User: What chemical problem does this site on the antibiotic biosynthesis monooxygenase from Terriglobia pose for a nanobody?

Target sequence: MIVLKVDMVVKPGTEEKCREYIHILQENSRQEPGCMLYIGHQSTEDSRKFMFYEQYRDHAALEAHRNAPYFQQYVNAGLDTIMEERSRDLYRAVE

Starting nanobody: QVQLVESGGGLVQAGGSLRLSCAASGFTVSDADSFWYRQAPGKEREWVAAINMAGDKTWYADSVKGRFTISRDNAKNTVYLQMNSLKPEDTAVYYCNVLLRITPNFDHSYWGQGTQVTVSA

Co-folded model of the target and the binder:
């Protein structure tokens, strides 16, 4: 099982649009067989800062997420159009 | 130093065509997703078109589908917007924007200065 943490800063004035994309992405991603958890968050101190916490069965499941039909619509033509900065990090649980 | 310089704007009659160019320096365009935006006076900046880092997928706003084409020339390090069948409603400042992959795990957005497009009735 792998964890993807995505930290984002969106362009000024796009916070509500970002929340809308997050809701749609959460609904669709939670239906993926290999997606164990998918939660978007907004910072309590900076309204333009958002974070995804994502869990996938394996790297193949993460690749399947990136190839999902809704990914092109809501990430490539969605989140990416309002993105100022984005970082991503992979983790595994400490046993 | 990352720079984006738009050119090719101007005055054109309705039904006409223009090709916008966005010359990039300080990075390789194939390391970024590239976008065109526009902003009409008194309106919010709106997304128009996108081309992905690989250059094999493009997306368009509904208002420009079938009329505008985004493309890229890696050898010239330049992104283009071909605008056909122009309407007065297309009058705006057009901005080039990239989401540059600085490292495999970090992306940052950069803007050009804009180029004016004016479509007369």
């Amino acid at each position: 099982m792998i964890v993807l943490k995505v930290d984002m800063v969106v362009k000024p004035g796009t916070e509500e649009k970002c929340r809308e994309y997050i809701h749609i992405l959460q609904e669709n991603s939670r239906q993926e067989p290999g997606c164990m958890l998918y939660i978007g968050h907004q910072s309590t101190e900076d309204s333009r800062k958002f974070m995804f916490y994502e869990q996938y069965r394996d790297h193949a499941a993460l690749e399947a997420h990136r190839n999902a039909p809704y990914f092109q619509q809501y990430v490539n033509a969605g989140l990416d159009t309002i993105m100022e900065e984005r970082s991503r990090d992979l983790y595994r649980a400490v046993e | 130093q990352v720079q984006l310089v738009e050119s090719g704007g101007g005055l054109v009659q309705a039904g006409g065509s223009l090709r916008l160019s966005c010359a990039a320096s300080g990075f390789t365009v194939s390391d970024a997703d590239s976008f065109w935006y526009r902003q009409a006076p008194g309106k919010e900046r709106e997304w128009v078109a996108a081309i992905n880092m690989a250059g094999d997928k493009t997306w368009y706003a509904d208002s420009v589908k079938g009329r505008f084409t985004i493309s890229r020339d890696n050898a010239k390090n330049t992104v283009y917007l071909q605008m056909n069948s122009l309407k007065p409603e297309d009058t705006a400042v057009y901005y080039c924007n990239v989401l540059l992959r600085i490292t495999p795990n970090f992306d940052h957005s950069y803007w050009g200065q804009g180029t004016q497009v004016t479509v007369s009735a």

Expert: The binder has to fit both a helical surface and a neighboring strand, where exposed backbone groups lie among acidic and basic side chains. All structures and binding effects here are computed estimates that only experiments could confirm. Numbering runs sequentially along each chain, without an antibody scheme.

Initially, the binder's CDR3 pairs backbone to backbone with target Glu84, Arg86 and Arg88, while its aromatic residues cover the helical region.

User: What happens when binder tryptophan 59 goes to histidine and histidine 108 to arginine?

Expert: Predicted binding is much weaker. In CDR2, Trp59 rests against target Asn76 and Ala77, whereas the smaller histidine lies against Gln72. In CDR3, His108 packs against and hydrogen-bonds to target Glu85, but arginine only grazes Arg86 and Ser87. Either edit could be responsible.

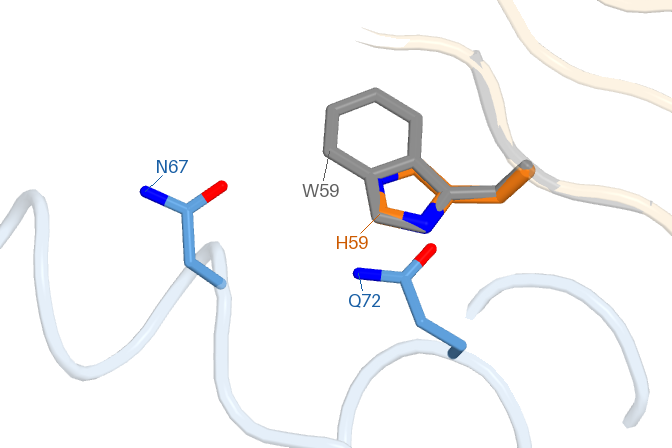
Tryptophan 59 to histidine near target Asn67 and Gln72, with the old binder laid onto the new pose (old side chain gray, new orange, target residues blue). Dashes in these pictures mark polar contacts in a single prediction; the text counts only contacts that most of the models share.

User: What about proline 104 to threonine with aspartate 107 to tyrosine?

Expert: This variant scores far below the parent and cannot be placed reliably. In the parent's CDR3, Pro104 makes a backbone hydrogen bond to target Arg88, and Asp107 forms salt bridges with Arg86 and Arg88. Losing proline's rigidity or aspartate's charge might unsettle the loop.

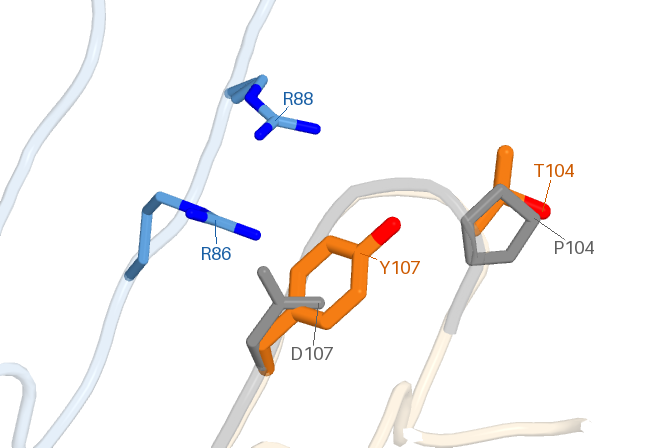
Proline 104 to threonine and aspartate 107 to tyrosine, with target Arg86 and Arg88.

User: And phenylalanine 35 to glycine?

Expert: Predicted affinity decreases sharply. The CDR1 ring sits against target Asp80 and Thr81, while glycine makes no lasting contact. Binder Tyr37 gains packing against Thr81, apparently too little to replace the ring.

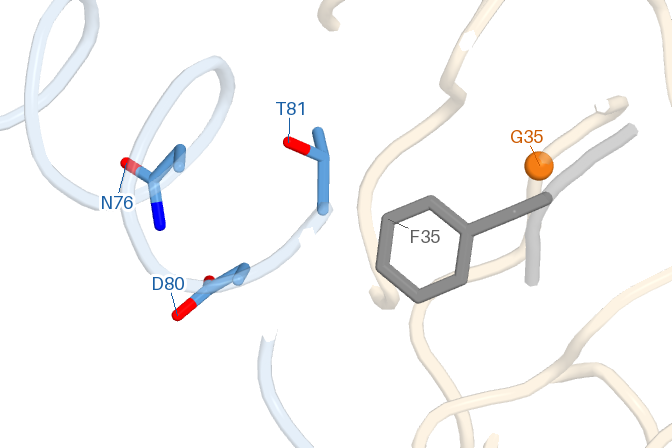
Phenylalanine 35 to glycine, with target Asn76, Asp80 and Thr81.

User: How does histidine 108 to asparagine fare?

Expert: It is expected to reduce affinity greatly. Asparagine only brushes target Glu84 and Glu85, giving up both the hydrogen bond and the packing. Since arginine also fails to engage Glu85, the ring's shape may matter more than polarity or positive charge.

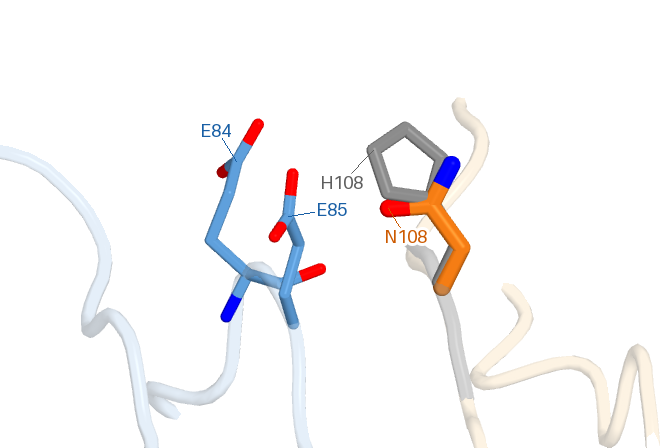
Histidine 108 to asparagine, with target Glu84 and Glu85.

User: What does leucine 99 to phenylalanine do?

Expert: The predicted effect is strongly negative. Leu99 in CDR3 makes a hydrophobic contact with target Met83, and with phenylalanine the binding position becomes uncertain. The larger, rigid ring may not fit, though there are no dependable contacts to show this.

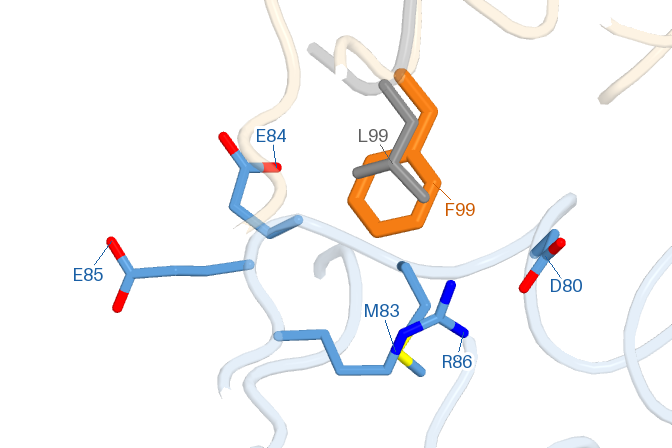
Leucine 99 to phenylalanine, with target Asp80, Met83 and the adjoining strand.

User: And phenylalanine 106 to tyrosine?

Expert: Predicted affinity is essentially unchanged, so the parent stays. This CDR3 ring still lies on target Glu85 and Ser87, and now also meets Arg86. Tyrosine gains a hydrogen bond to Glu85 while binder His108 loses its own, which may amount to an even trade.

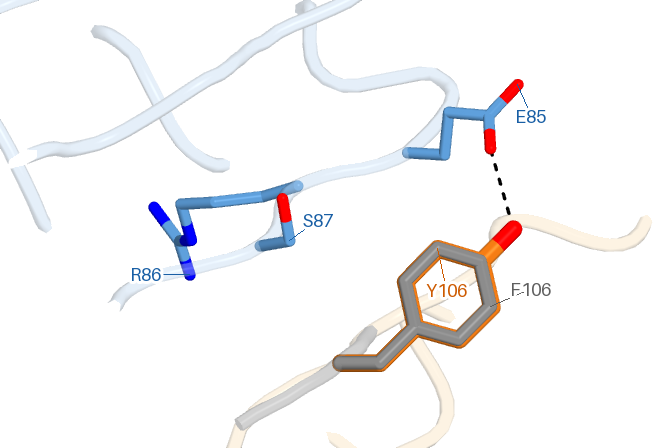
Phenylalanine 106 to tyrosine, with target Glu85, Arg86 and Ser87.

User: What about tryptophan 59 to tyrosine with phenylalanine 106 to glutamate?

Expert: The pair scores below the parent. Tyr59 keeps the packing against target Asn76 and Ala77, but Glu106 merely skims Arg86, Ser87 and Arg88, and binder His108 loses its hydrogen bond. The missing ring at 106 is a plausible cause, although neither edit is isolated.

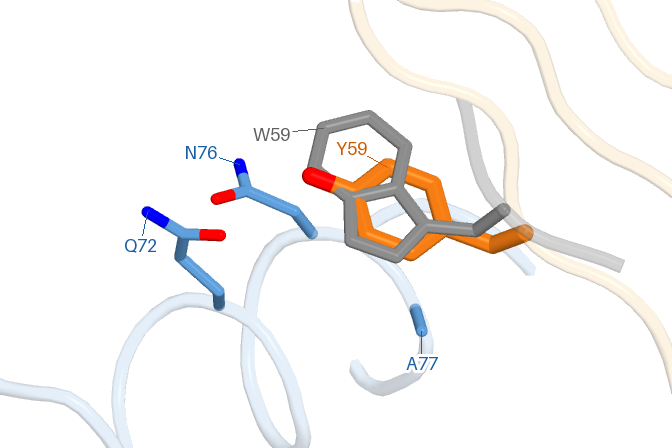
Tryptophan 59 to tyrosine, with target Gln72, Asn76 and Ala77.

User: How does phenylalanine 106 to glutamine compare?

Expert: Predicted binding is far weaker than the parent's. Glutamine makes only glancing contact with target Arg86, Ser87 and Arg88. Binder His108 again loses its hydrogen bond, while Ser109 gains one to target Lys11. Alongside the tyrosine result, this suggests that the strand favors a flat aromatic surface here.

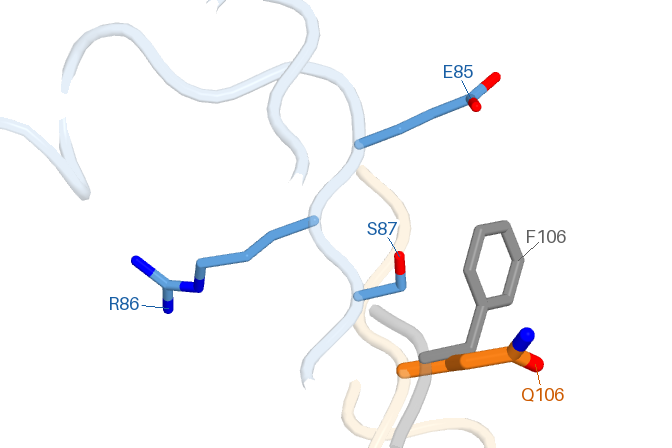
Phenylalanine 106 to glutamine, with target Glu85, Arg86 and Ser87.

User: And tryptophan 59 to glutamate?

Expert: Predicted affinity decreases substantially. Glutamate retains contact with target Ala77 but loses Asn76. A slim, charged side chain probably covers this helix less well than a broad ring does.

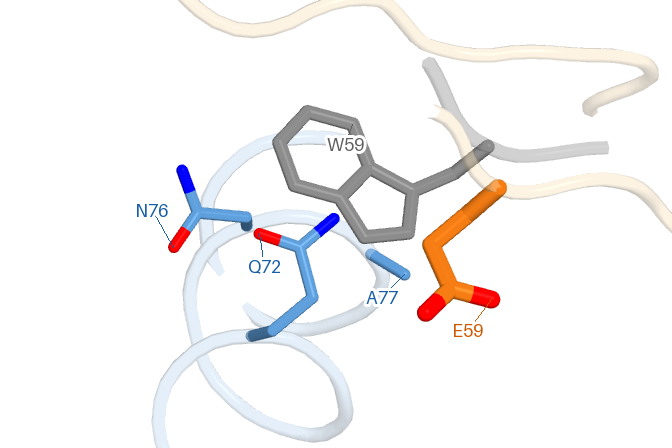
Tryptophan 59 to glutamate, with target Gln72, Asn76 and Ala77.

User: What does asparagine 105 to arginine do?

Expert: It is expected to enhance affinity, and this variant becomes the parent. The CDR3 residue keeps its backbone pairing with target Arg88. Where asparagine packs against Arg88, the longer, positive arginine forms a salt bridge with Asp89, the likely source of the gain.

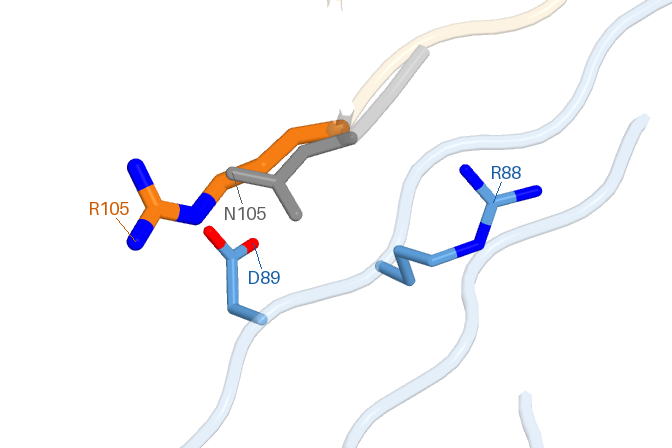
Asparagine 105 to arginine, with target Arg88 and Asp89.

User: On that parent, what about phenylalanine 106 to tyrosine with aspartate 107 to alanine?

Expert: The variant scores far below it. Ala107 keeps the backbone pairing with target Arg86 but cannot form salt bridges with Arg86 or Arg88. Tyr106 hydrogen-bonds to Glu85 but leaves Ser87, and binder Pro104 and His108 lose their hydrogen bonds. Because tyrosine alone is neutral in the earlier parent, the lost charge is the likelier cause.

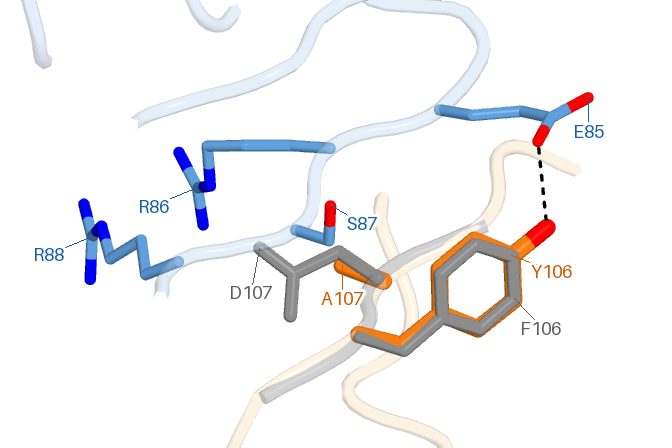
Phenylalanine 106 to tyrosine and aspartate 107 to alanine, with target Glu85 through Arg88.

User: And arginine 105 to aspartate?

Expert: The predicted effect is negative and large. The backbone pairing with target Arg88 survives, but the salt bridge disappears. A negative side chain near target Asp89 probably turns attraction into repulsion.

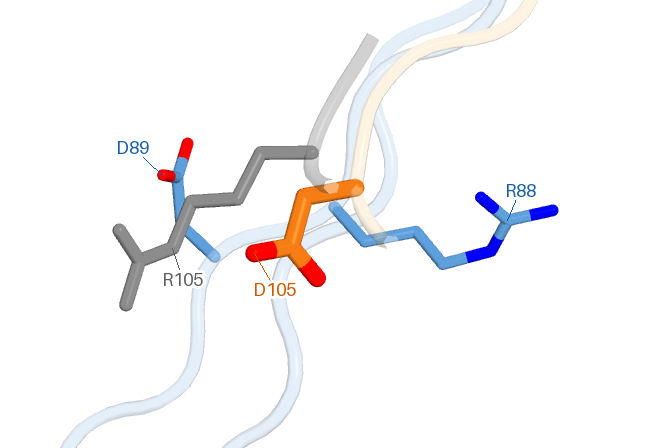
Arginine 105 to aspartate, with target Arg88 and Asp89.

User: How does serine 109 to glutamate fare?

Expert: Predicted binding is much weaker, and the arrangement of the complex is uncertain. Ser109 in CDR3 pairs with the backbone of target Glu84 and nestles against that residue. A longer acidic side chain could crowd or repel it.

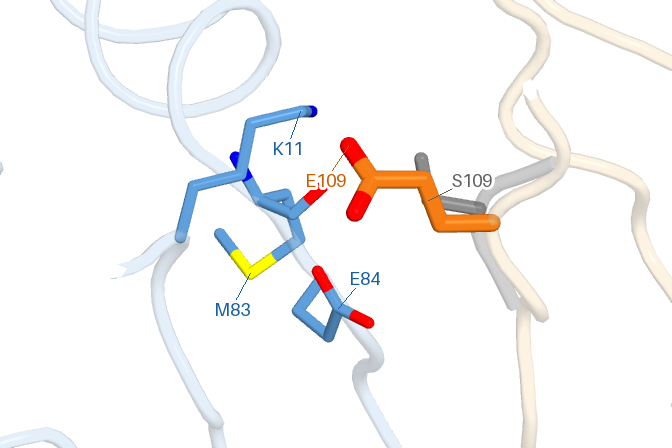
Serine 109 to glutamate, laid onto the parent's pose, with target Lys11, Met83 and Glu84.

User: What about serine 109 to proline?

Expert: It is expected to reduce affinity severely, again with no reliable placement. Proline lacks a backbone amide hydrogen and restricts the chain's shape, so it may disrupt the pairing with target Glu84.

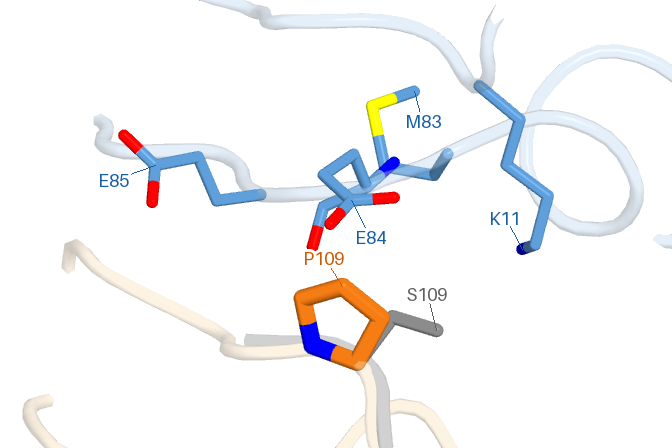
Serine 109 to proline, laid onto the parent's pose, with target Lys11, Met83, Glu84 and Glu85.

User: And serine 109 to glycine?

Expert: Predicted affinity decreases markedly. Glycine preserves the backbone pairing with target Glu84 but loses the packing. That pairing alone seems insufficient, and glycine's flexibility may also make the strand harder to hold in shape.

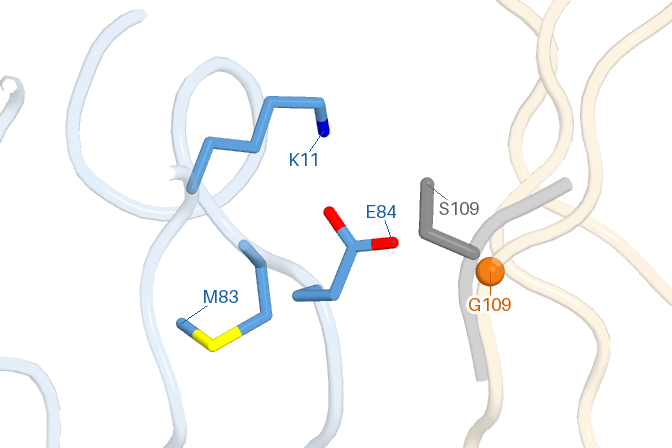
Serine 109 to glycine, with target Lys11, Met83 and Glu84.

User: What happens with aspartate 33 to glycine and arginine 105 to lysine?

Expert: Predicted binding is stronger, and both edits carry forward. Asp33 in CDR1 sits near the like charge of target Asp80, whereas glycine makes no persistent contact. Lys105 keeps the Arg88 backbone pairing and the Asp89 salt bridge, while binder His108 loses its hydrogen bond to Glu85. Relieved repulsion could explain the gain, but the two edits' contributions cannot be separated.

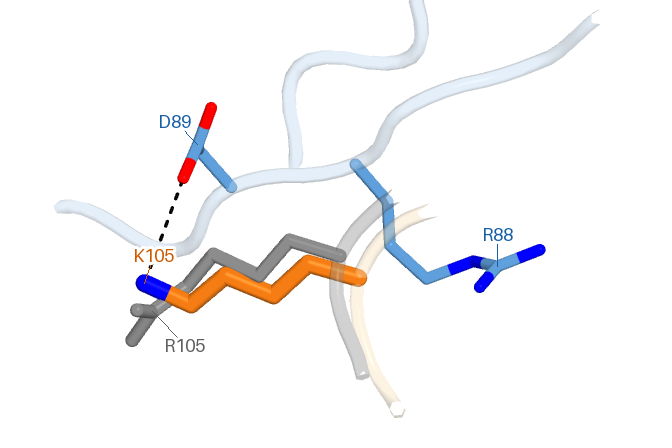
Arginine 105 to lysine, with target Arg88 and Asp89.

User: Which design is best overall?

Expert: That variant, which differs from the start by aspartate 33 to glycine and asparagine 105 to lysine. It scores far above the starting design, with a confidently predicted interface.

Final nanobody: QVQLVESGGGLVQAGGSLRLSCAASGFTVSDAGSFWYRQAPGKEREWVAAINMAGDKTWYADSVKGRFTISRDNAKNTVYLQMNSLKPEDTAVYYCNVLLRITPKFDHSYWGQGTQVTVSA

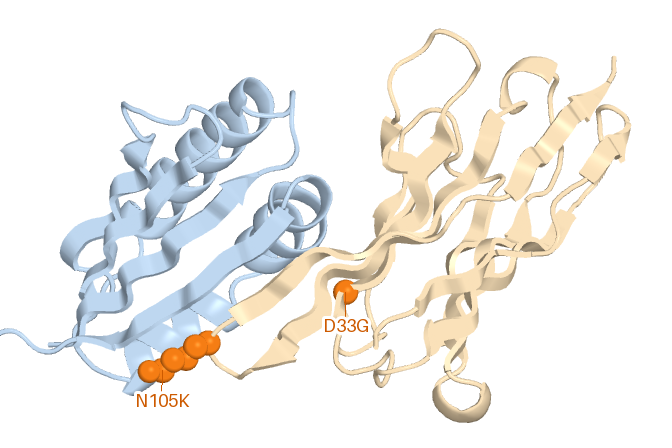
The final complex, with the target pale blue, the binder pale orange and the side chains that differ from the start as orange spheres.

User: So what does this target want from a binder?

Expert: The predictions favor a CDR3 that pairs with the target's strand and matches its charges: lysine or arginine at binder position 105 for target Asp89, and aspartate at 107 for Arg86 and Arg88. They also favor phenylalanine or tyrosine at 106, histidine at 108 against Glu85, even without its hydrogen bond, and serine at 109 against Glu84.

Toward the helical side, they favor binder Phe35 over target Asp80 and Thr81, a broad ring such as Trp59 over Asn76 and Ala77, and Leu99 beside Met83. They disfavor stripping away these rings, placing phenylalanine at 99, and putting glycine or proline at 109. Acidic side chains facing the target's own acids also look best avoided, at 105, at 109 and possibly at 33.